# Side-chain changes in a nanobody against a Salinigranum transcriptional regulator

The nanobody covered a surface of helices, a short strand and adjoining loops on its target, a helix-turn-helix transcriptional regulator from Salinigranum. All structures and changes in binding came from a computational model, and none was measured.

Target sequence (possibly a single domain): MSTLDEYLRLLANVQRRRILQALADGGSVTVHDDDPTRHARLYHVHLPKLAAADLVDWDPVGGVAVPGPAFDDIVPLLDAIDQLSDES

Starting nanobody: QVQLVESGGGLVQAGGSLRLSCAASRSRIYRYTMGWYRQAPGKQRELVADITNSGSTNYADSVKGRFTIARDNAKNTAYLQMNSLKPEDTAVYYCNAIYSEGFESELWGQGTQVTVSS

Co-folded model of the target and the binder:
Amino acid sequence: MSTLDEYLRLLANVQRRRILQALADGGSVTVHDDDPTRHARLYHVHLPKLAAADLVDWDPVGGVAVPGPAFDDIVPLLDAIDQLSDES
Amino acid sequence: QVQLVESGGGLVQAGGSLRLSCAASRSRIYRYTMGWYRQAPGKQRELVADITNSGSTNYADSVKGRFTIARDNAKNTAYLQMNSLKPEDTAVYYCNAIYSEGFESELWGQGTQVTVSS
Repeated sequence: MSTLDEYLRLLANVQRRRILQALADGGSVTVHDDDPTRHARLYHVHLPKLAAADLVDWDPVGGVAVPGPAFDDIVPLLDAIDQLSDES
Repeated sequence: QVQLVESGGGLVQAGGSLRLSCAASRSRIYRYTMGWYRQAPGKQRELVADITNSGSTNYADSVKGRFTIARDNAKNTAYLQMNSLKPEDTAVYYCNAIYSEGFESELWGQGTQVTVSS
């Protein structure tokens, strides 16, 4: 599987897109969701998937993510998504 | 990174008006709650007003009836209309933007000085 294919697969999920977009905007996110199902998915599925791809540095003890070593690689794809979507 | 750039501050006589603007460099800002905080010398930063992504507003008691917050998502801009200004409104005014759906992320502007002379 190519790196581009992996990035496109990761970007196919709205929660992962929102995390990456917020990191591009402000440089860090803190996981906090009133819906316990969404919270568990962010904590145990989405952030670990992004961390495994080196897109985020995820601290599950503090609940904080920052851009990882590969983050700059996905920025052009995020920018392309912004240009294609009026609702984004 | 997104930048928040404040403008519209300055020196104004008591009873006068100013309109502050906070322009964001990216179109995604429509998802954020945007707000204005102020900090006078020797005081803690305090919330002045905020407006959620759905348009709900909140004001500090000290500014209710005199200040109005608004947003224009097409321009990625939030506004603070400040009427009936008093010397006690003198402060550095900071724009911020907060995303809070599933996670929290926060952006701050550099601040703009508002000085109200008696």

Residues were numbered sequentially along each chain, without an antibody numbering scheme. At the start, the binder's CDR1 faced the target's helical residues R18, Q21, D25, D79 and D82, while CDR3 ran along the target's V29–H32 segment. Each mutant was made from the best design so far, called the parent sequence, and compared with it.

(1) The changes I to L at position 98 and G to W at position 102, both in CDR3, improved predicted target engagement. Neither residue at 98 made steady contact. G102 had offered only a backbone hydrogen bond to target H32, whereas W102 lay against target V14, Q15, R18 and R38. The added surface plausibly outweighed the loss of that bond and of the binder R28 salt bridge to target D25. Both changes were kept.

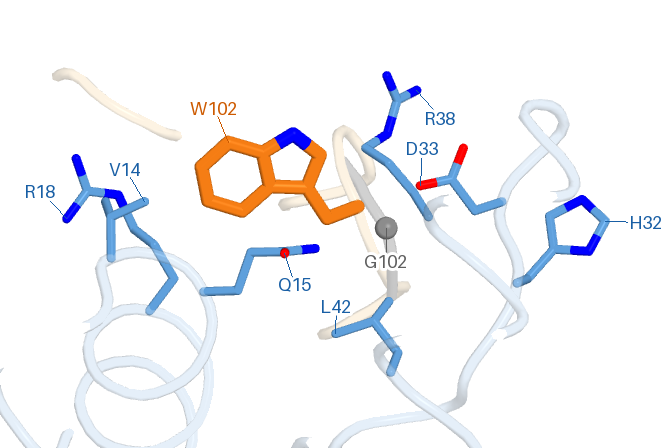
G to W at position 102, with the old side chain in gray, the new one in orange and target residues, including V14, Q15, R18 and R38, in blue. Throughout, dashed lines are the polar contacts of just the one model drawn; a bond that most other predictions lack is treated as absent in the text.

(2) The mutant with R to V at position 28 (CDR1) and E to T at position 104 (CDR3) was expected to bind more tightly than the parent sequence. R28 had reached target D82 and D86, while the compact valine rested on target D25. T104 preserved the backbone hydrogen bond to target T30. Binder R31 also exchanged its proximity to the like-charged target R18 for a salt bridge with D25, which may explain the gain. Both changes were carried forward.

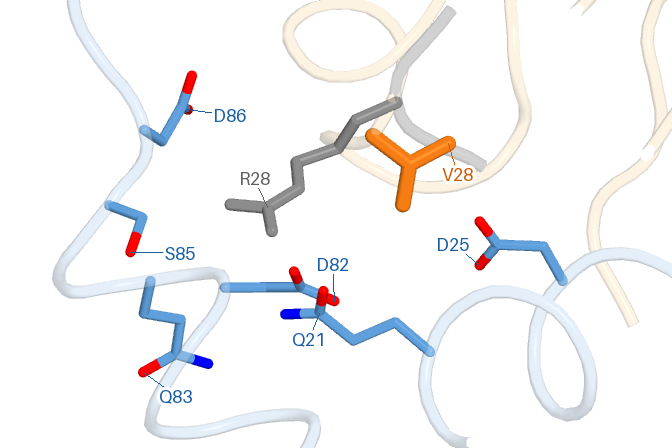
R to V at position 28, with target D25, D82 and D86.

(3) With V to T at position 28 and E to S at position 101 (CDR3), the predicted strength of binding persisted. The more polar T28 lost the contact with target D25, as did the binder's framework residue V2. E101 had only grazed target H32 and R38, and serine made no steady contact. These interactions appeared dispensable here, and the parent sequence was retained.

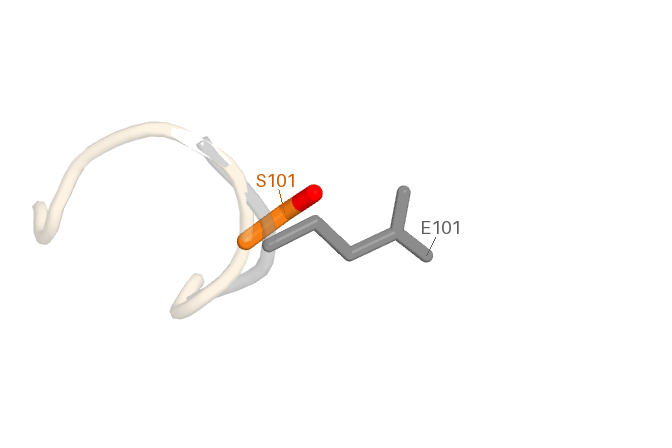
E to S at position 101, with no target residue near enough to be drawn.

(4) In silico, R to H at position 31 (CDR1) with F to W at position 103 (CDR3) looked like a large downgrade and was discarded. No reliable bound arrangement emerged. R31 had formed salt bridges with target D25 and D82, and F103 had sat against target R18, I19, A22 and V29. A shorter, mostly neutral histidine or an oversized indole could each have been responsible.

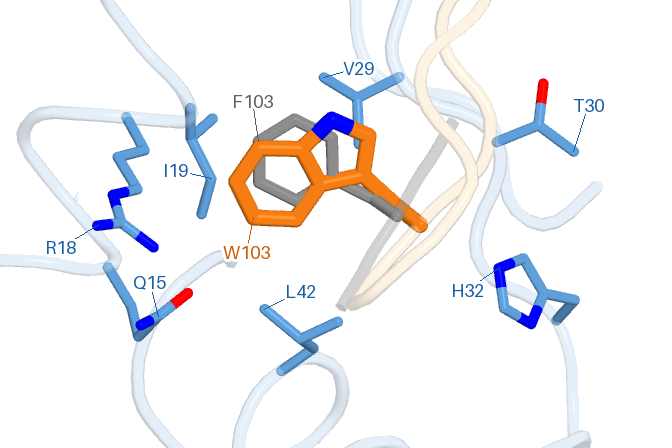
F to W at position 103, with target R18, I19 and V29.

(5) V to N at position 28 and T to N at position 104 left predicted engagement comparable to that of the parent sequence. N28 gave up the contact with target D25. N104 kept the backbone bond to target T30 and added a hydrogen bond to target H32. The effects may have cancelled or both been small, and neither change was adopted.

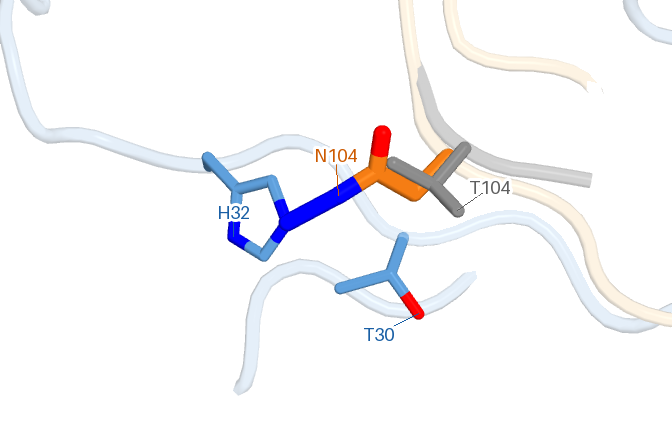
T to N at position 104, with target T30 and H32.

(6) The mutant with S to A at position 105 (CDR3) was predicted to bind more tightly and became the parent sequence. Serine had brushed target A22 and S28, and alanine also brushed V29. Binder R31 gained contact with target R18. These small differences did not clearly explain the gain, although a methyl group may suit this partly nonpolar spot better than a hydroxyl.

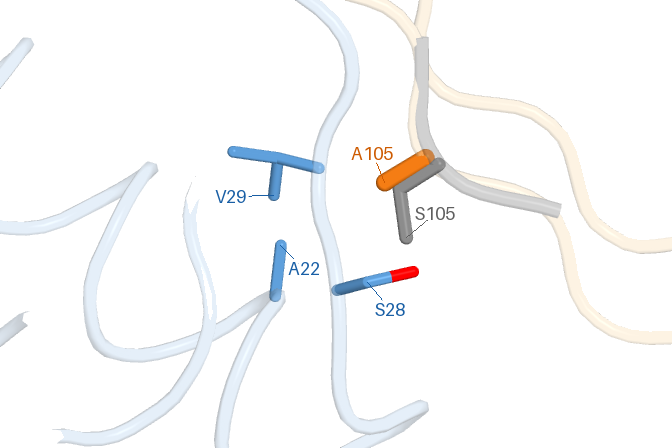
S to A at position 105, with target A22, S28 and V29.

(7) For T to R at position 104, computed binding strength held steady, and the parent sequence stayed. The backbone bond to target T30 remained, while binder W102 shifted from target R41 and L42 toward V14 and R18. Tolerance of a long, charged residue suggested that position 104 worked mainly through its backbone.

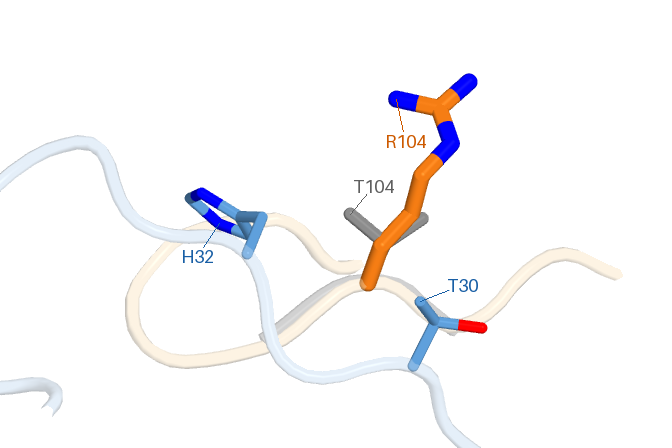
T to R at position 104, with target T30 and H32.

(8) Modelled together, R to I at position 26 (CDR1) and F to D at position 103 were a severe downgrade and were dropped. The complex could not be placed with confidence. Isoleucine could not replace the salt bridges from R26 to target D25, D79 and D82, and aspartate would bring a charge against target I19, A22 and V29. Either could have caused the loss.

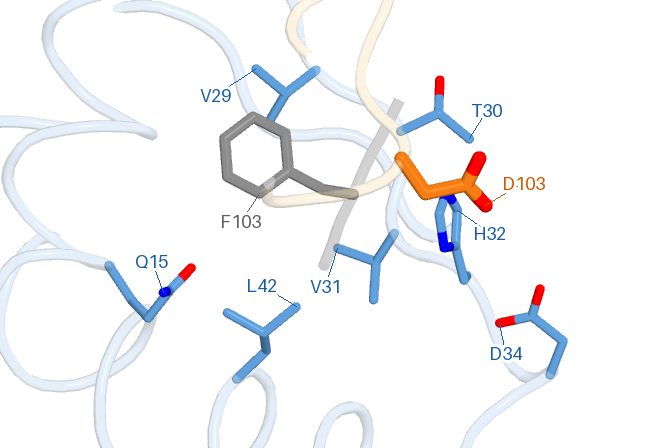
F to D at position 103, with the mutant laid onto the earlier design's pose beside target V29, T30 and V31.

(9) L to Y at position 107 (CDR3) sharply reduced predicted engagement and was not kept. Leucine had rested on target D25. Tyrosine did too, also touching target G26 and hydrogen bonding to the A22 backbone, but binder R26 lost its salt bridge to target D79. The larger ring may have disturbed the fit around D25 despite its extra contacts.

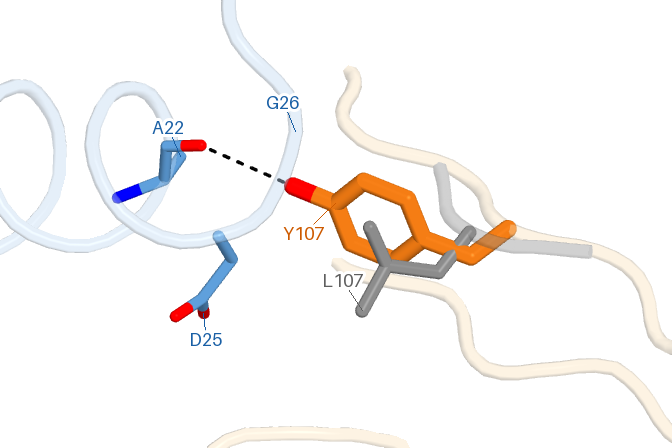
L to Y at position 107, with target A22, D25 and G26.

(10) The mutant with Y to F at position 30 (CDR1), Y to I at position 99 and S to N at position 100 (both CDR3) was expected to bind more tightly. F30 lacked the tyrosine's hydrogen bond to target D82, I99 drew back from target R18, and position 100 still only skimmed target H32. However, binder E101 formed a salt bridge with R18, and W102 gained contact with target I19 and a backbone bond to H32. The benefit thus seemed indirect, perhaps from a resettled CDR3. All three changes were carried forward.

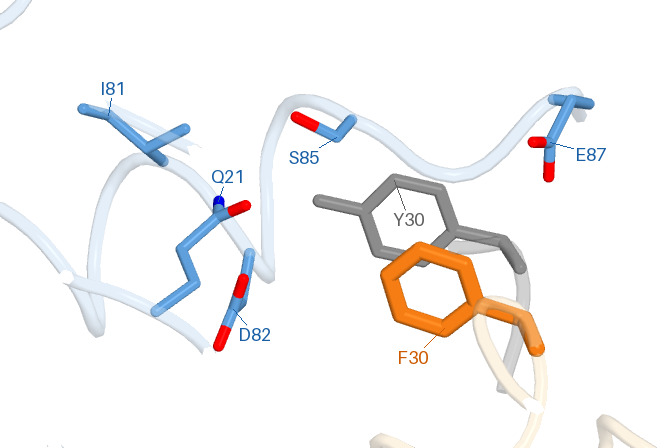
Y to F at position 30, with target Q21, D82 and S85.

(11) With R to H at position 26 and A to W at position 105, predicted binding strength fell steeply. H26 made no steady contact, forfeiting salt bridges to target D25 and D79 and a hydrogen bond to the A24 backbone. W105 pressed against target A22, D25 and G26, where alanine had needed little room. Lost charge, added bulk or both were plausible causes, and the parent sequence was retained.

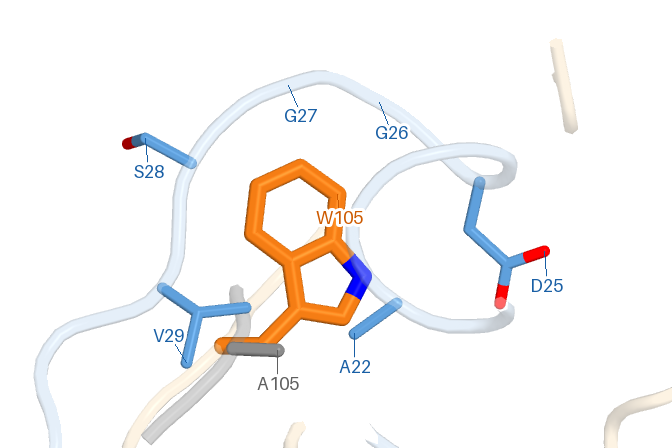
A to W at position 105, with target A22, D25 and G26.

(12) V to Y at position 28, W to G at position 102 and T to I at position 104 together computed as a major downgrade and were discarded. Y28 lay on target D82 instead of D25, and binder R26 lost its D25 salt bridge. I104 kept the backbone bond to target T30. G102 kept its own to target H32 but surrendered the tryptophan's packing against target Q15, I19, D33 and L42. That loss was a likely contributor, though it was not tested alone.

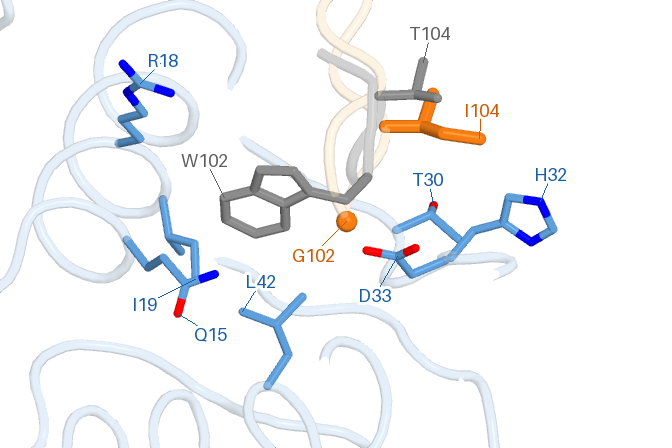
W to G at position 102 and T to I at position 104, with target Q15, I19, T30, H32 and L42.

(13) R to Q at position 31 greatly reduced predicted engagement and was rejected. Arginine had lain against target Q21 and bridged D25 and D82, whereas glutamine only grazed target R18 and Q21. This single change indicated that a long, positive side chain mattered between the two acids, consistent with mutant 4.

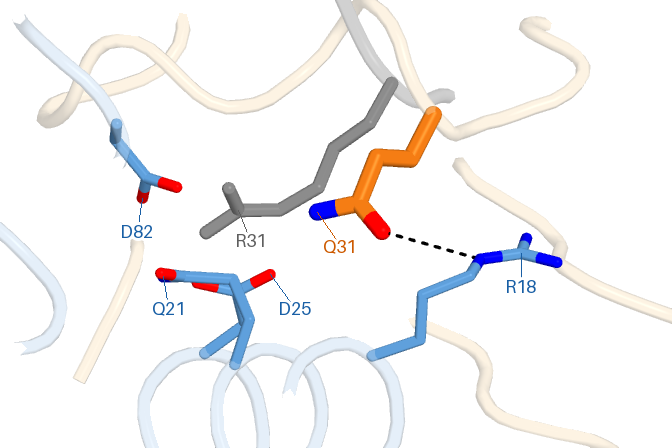
R to Q at position 31, with target R18, Q21, D25 and D82.

(14) The mutant with V to I at position 28 and F to L at position 103 was predicted to bind more tightly and became the parent sequence. I28 stayed on target D25. Phenylalanine had contacted target R18, A22, V29 and V31, while leucine contacted R18, I19 and V29. The flexible aliphatic chain may have fitted better between helix and strand, although isoleucine could share the credit.

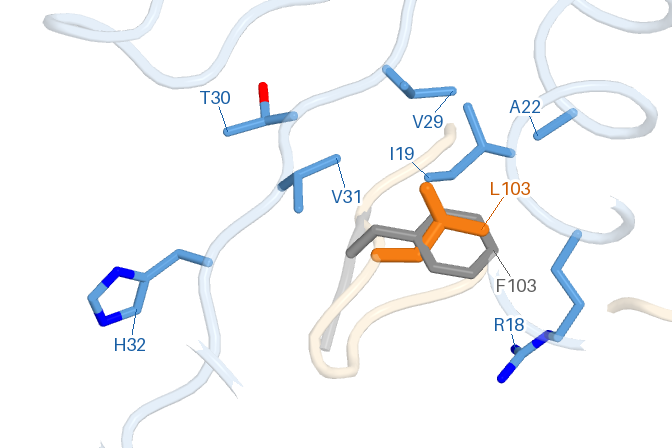
F to L at position 103, with target R18, I19, A22, V29 and V31.

(15) With I to L at position 99 and L to N at position 103, computed binding strength shrank greatly, and the changes were dropped. The model found no trustworthy pose. I99 had been marginal to the interface, but L103 had covered target I19 and V29. A polar amide on that nonpolar patch was the likelier cause, though an effect of L99 on loop shape remained possible.

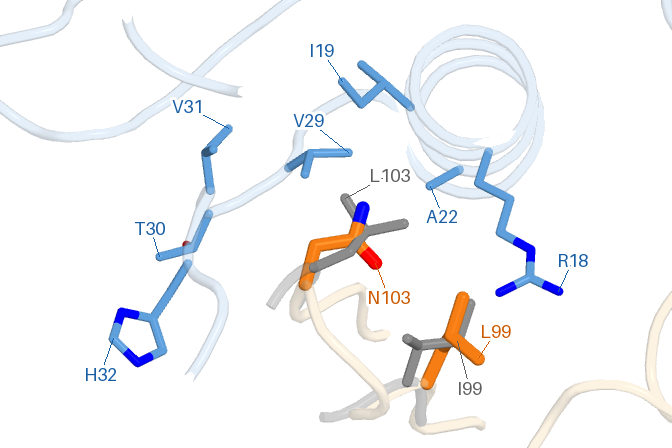
L to N at position 103 and I to L at position 99, with target R18, I19 and V29.

(16) In the model, L to Y at position 103 with T to H at position 104 was a downgrade and was not adopted. Y103 kept contact with target R18 and V29 but lost I19, while H104 preserved the backbone bond to target T30. Because position 104 had tolerated varied side chains, the larger, hydroxyl-bearing ring at 103 was the more probable cause.

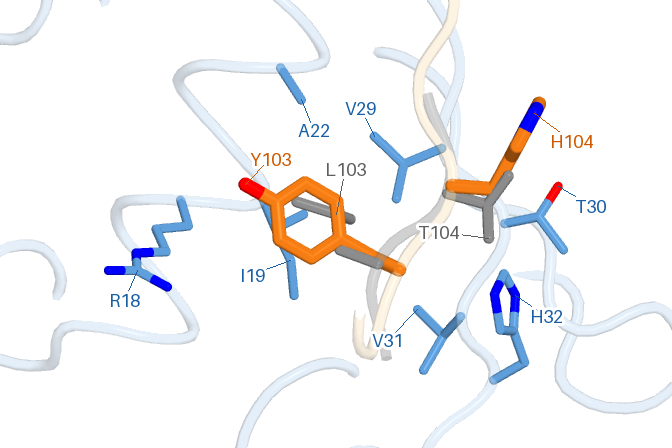
L to Y at position 103 and T to H at position 104, with target R18, I19, V29 and T30.

(17) E to Y at position 101 and L to F at position 107 strongly reduced predicted engagement, and the parent sequence stood. Y101 replaced the salt bridge to target R18 with a hydrogen bond. F107, like leucine, rested on target D25. The lost charge pair may have mattered, as may a ring at 107, given mutant 9.

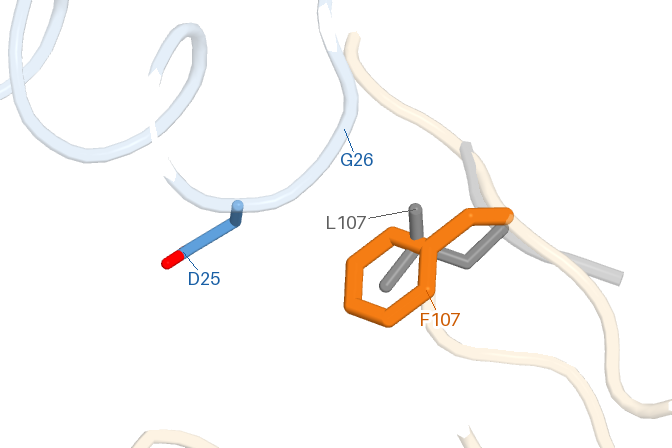
L to F at position 107, with target D25 and G26.

Mutant 14 was the best design overall, with a confidently modelled interface and predicted binding far better than at the start. It carried I28 and F30 in CDR1, and L98, I99, N100, W102, L103, T104 and A105 in CDR3.

Final nanobody: QVQLVESGGGLVQAGGSLRLSCAASRSIIFRYTMGWYRQAPGKQRELVADITNSGSTNYADSVKGRFTIARDNAKNTAYLQMNSLKPEDTAVYYCNALINEWLTAELWGQGTQVTVSS

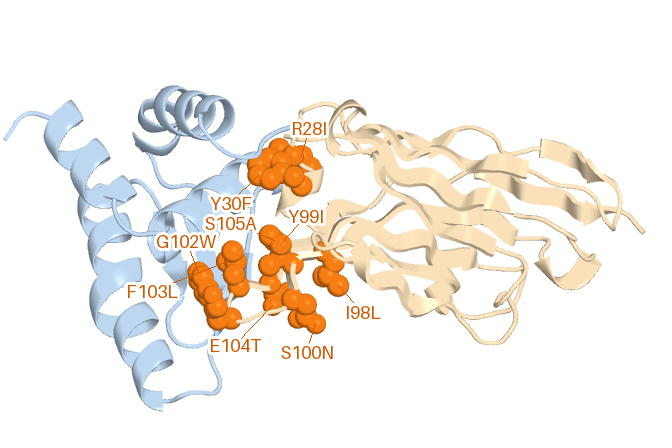
The final complex, with the target in pale blue, the binder in pale orange and side chains that differ from the start as orange spheres.

The predictions favored positive charge facing the target's acidic helical surface, with binder R31 bridging D25 and D82 and binder R26 bridging D25 and D79. Only R31 was tested alone. In CDR3, they favored tryptophan at 102 against target Q15, R18, I19 and L42, and a medium-sized nonpolar residue at 103 against target I19 and V29. Binder position 104 mainly supplied a backbone bond to target T30 and accepted several side chains. Alanine was preferred at 105 and leucine at 107, with isoleucine at 28 and glutamate at 101 as less certain choices. The results argued against removing either arginine or the tryptophan, placing polar or oversized residues at 103, and putting aromatic rings at 105 or 107, although most of these changes were tested only in combination.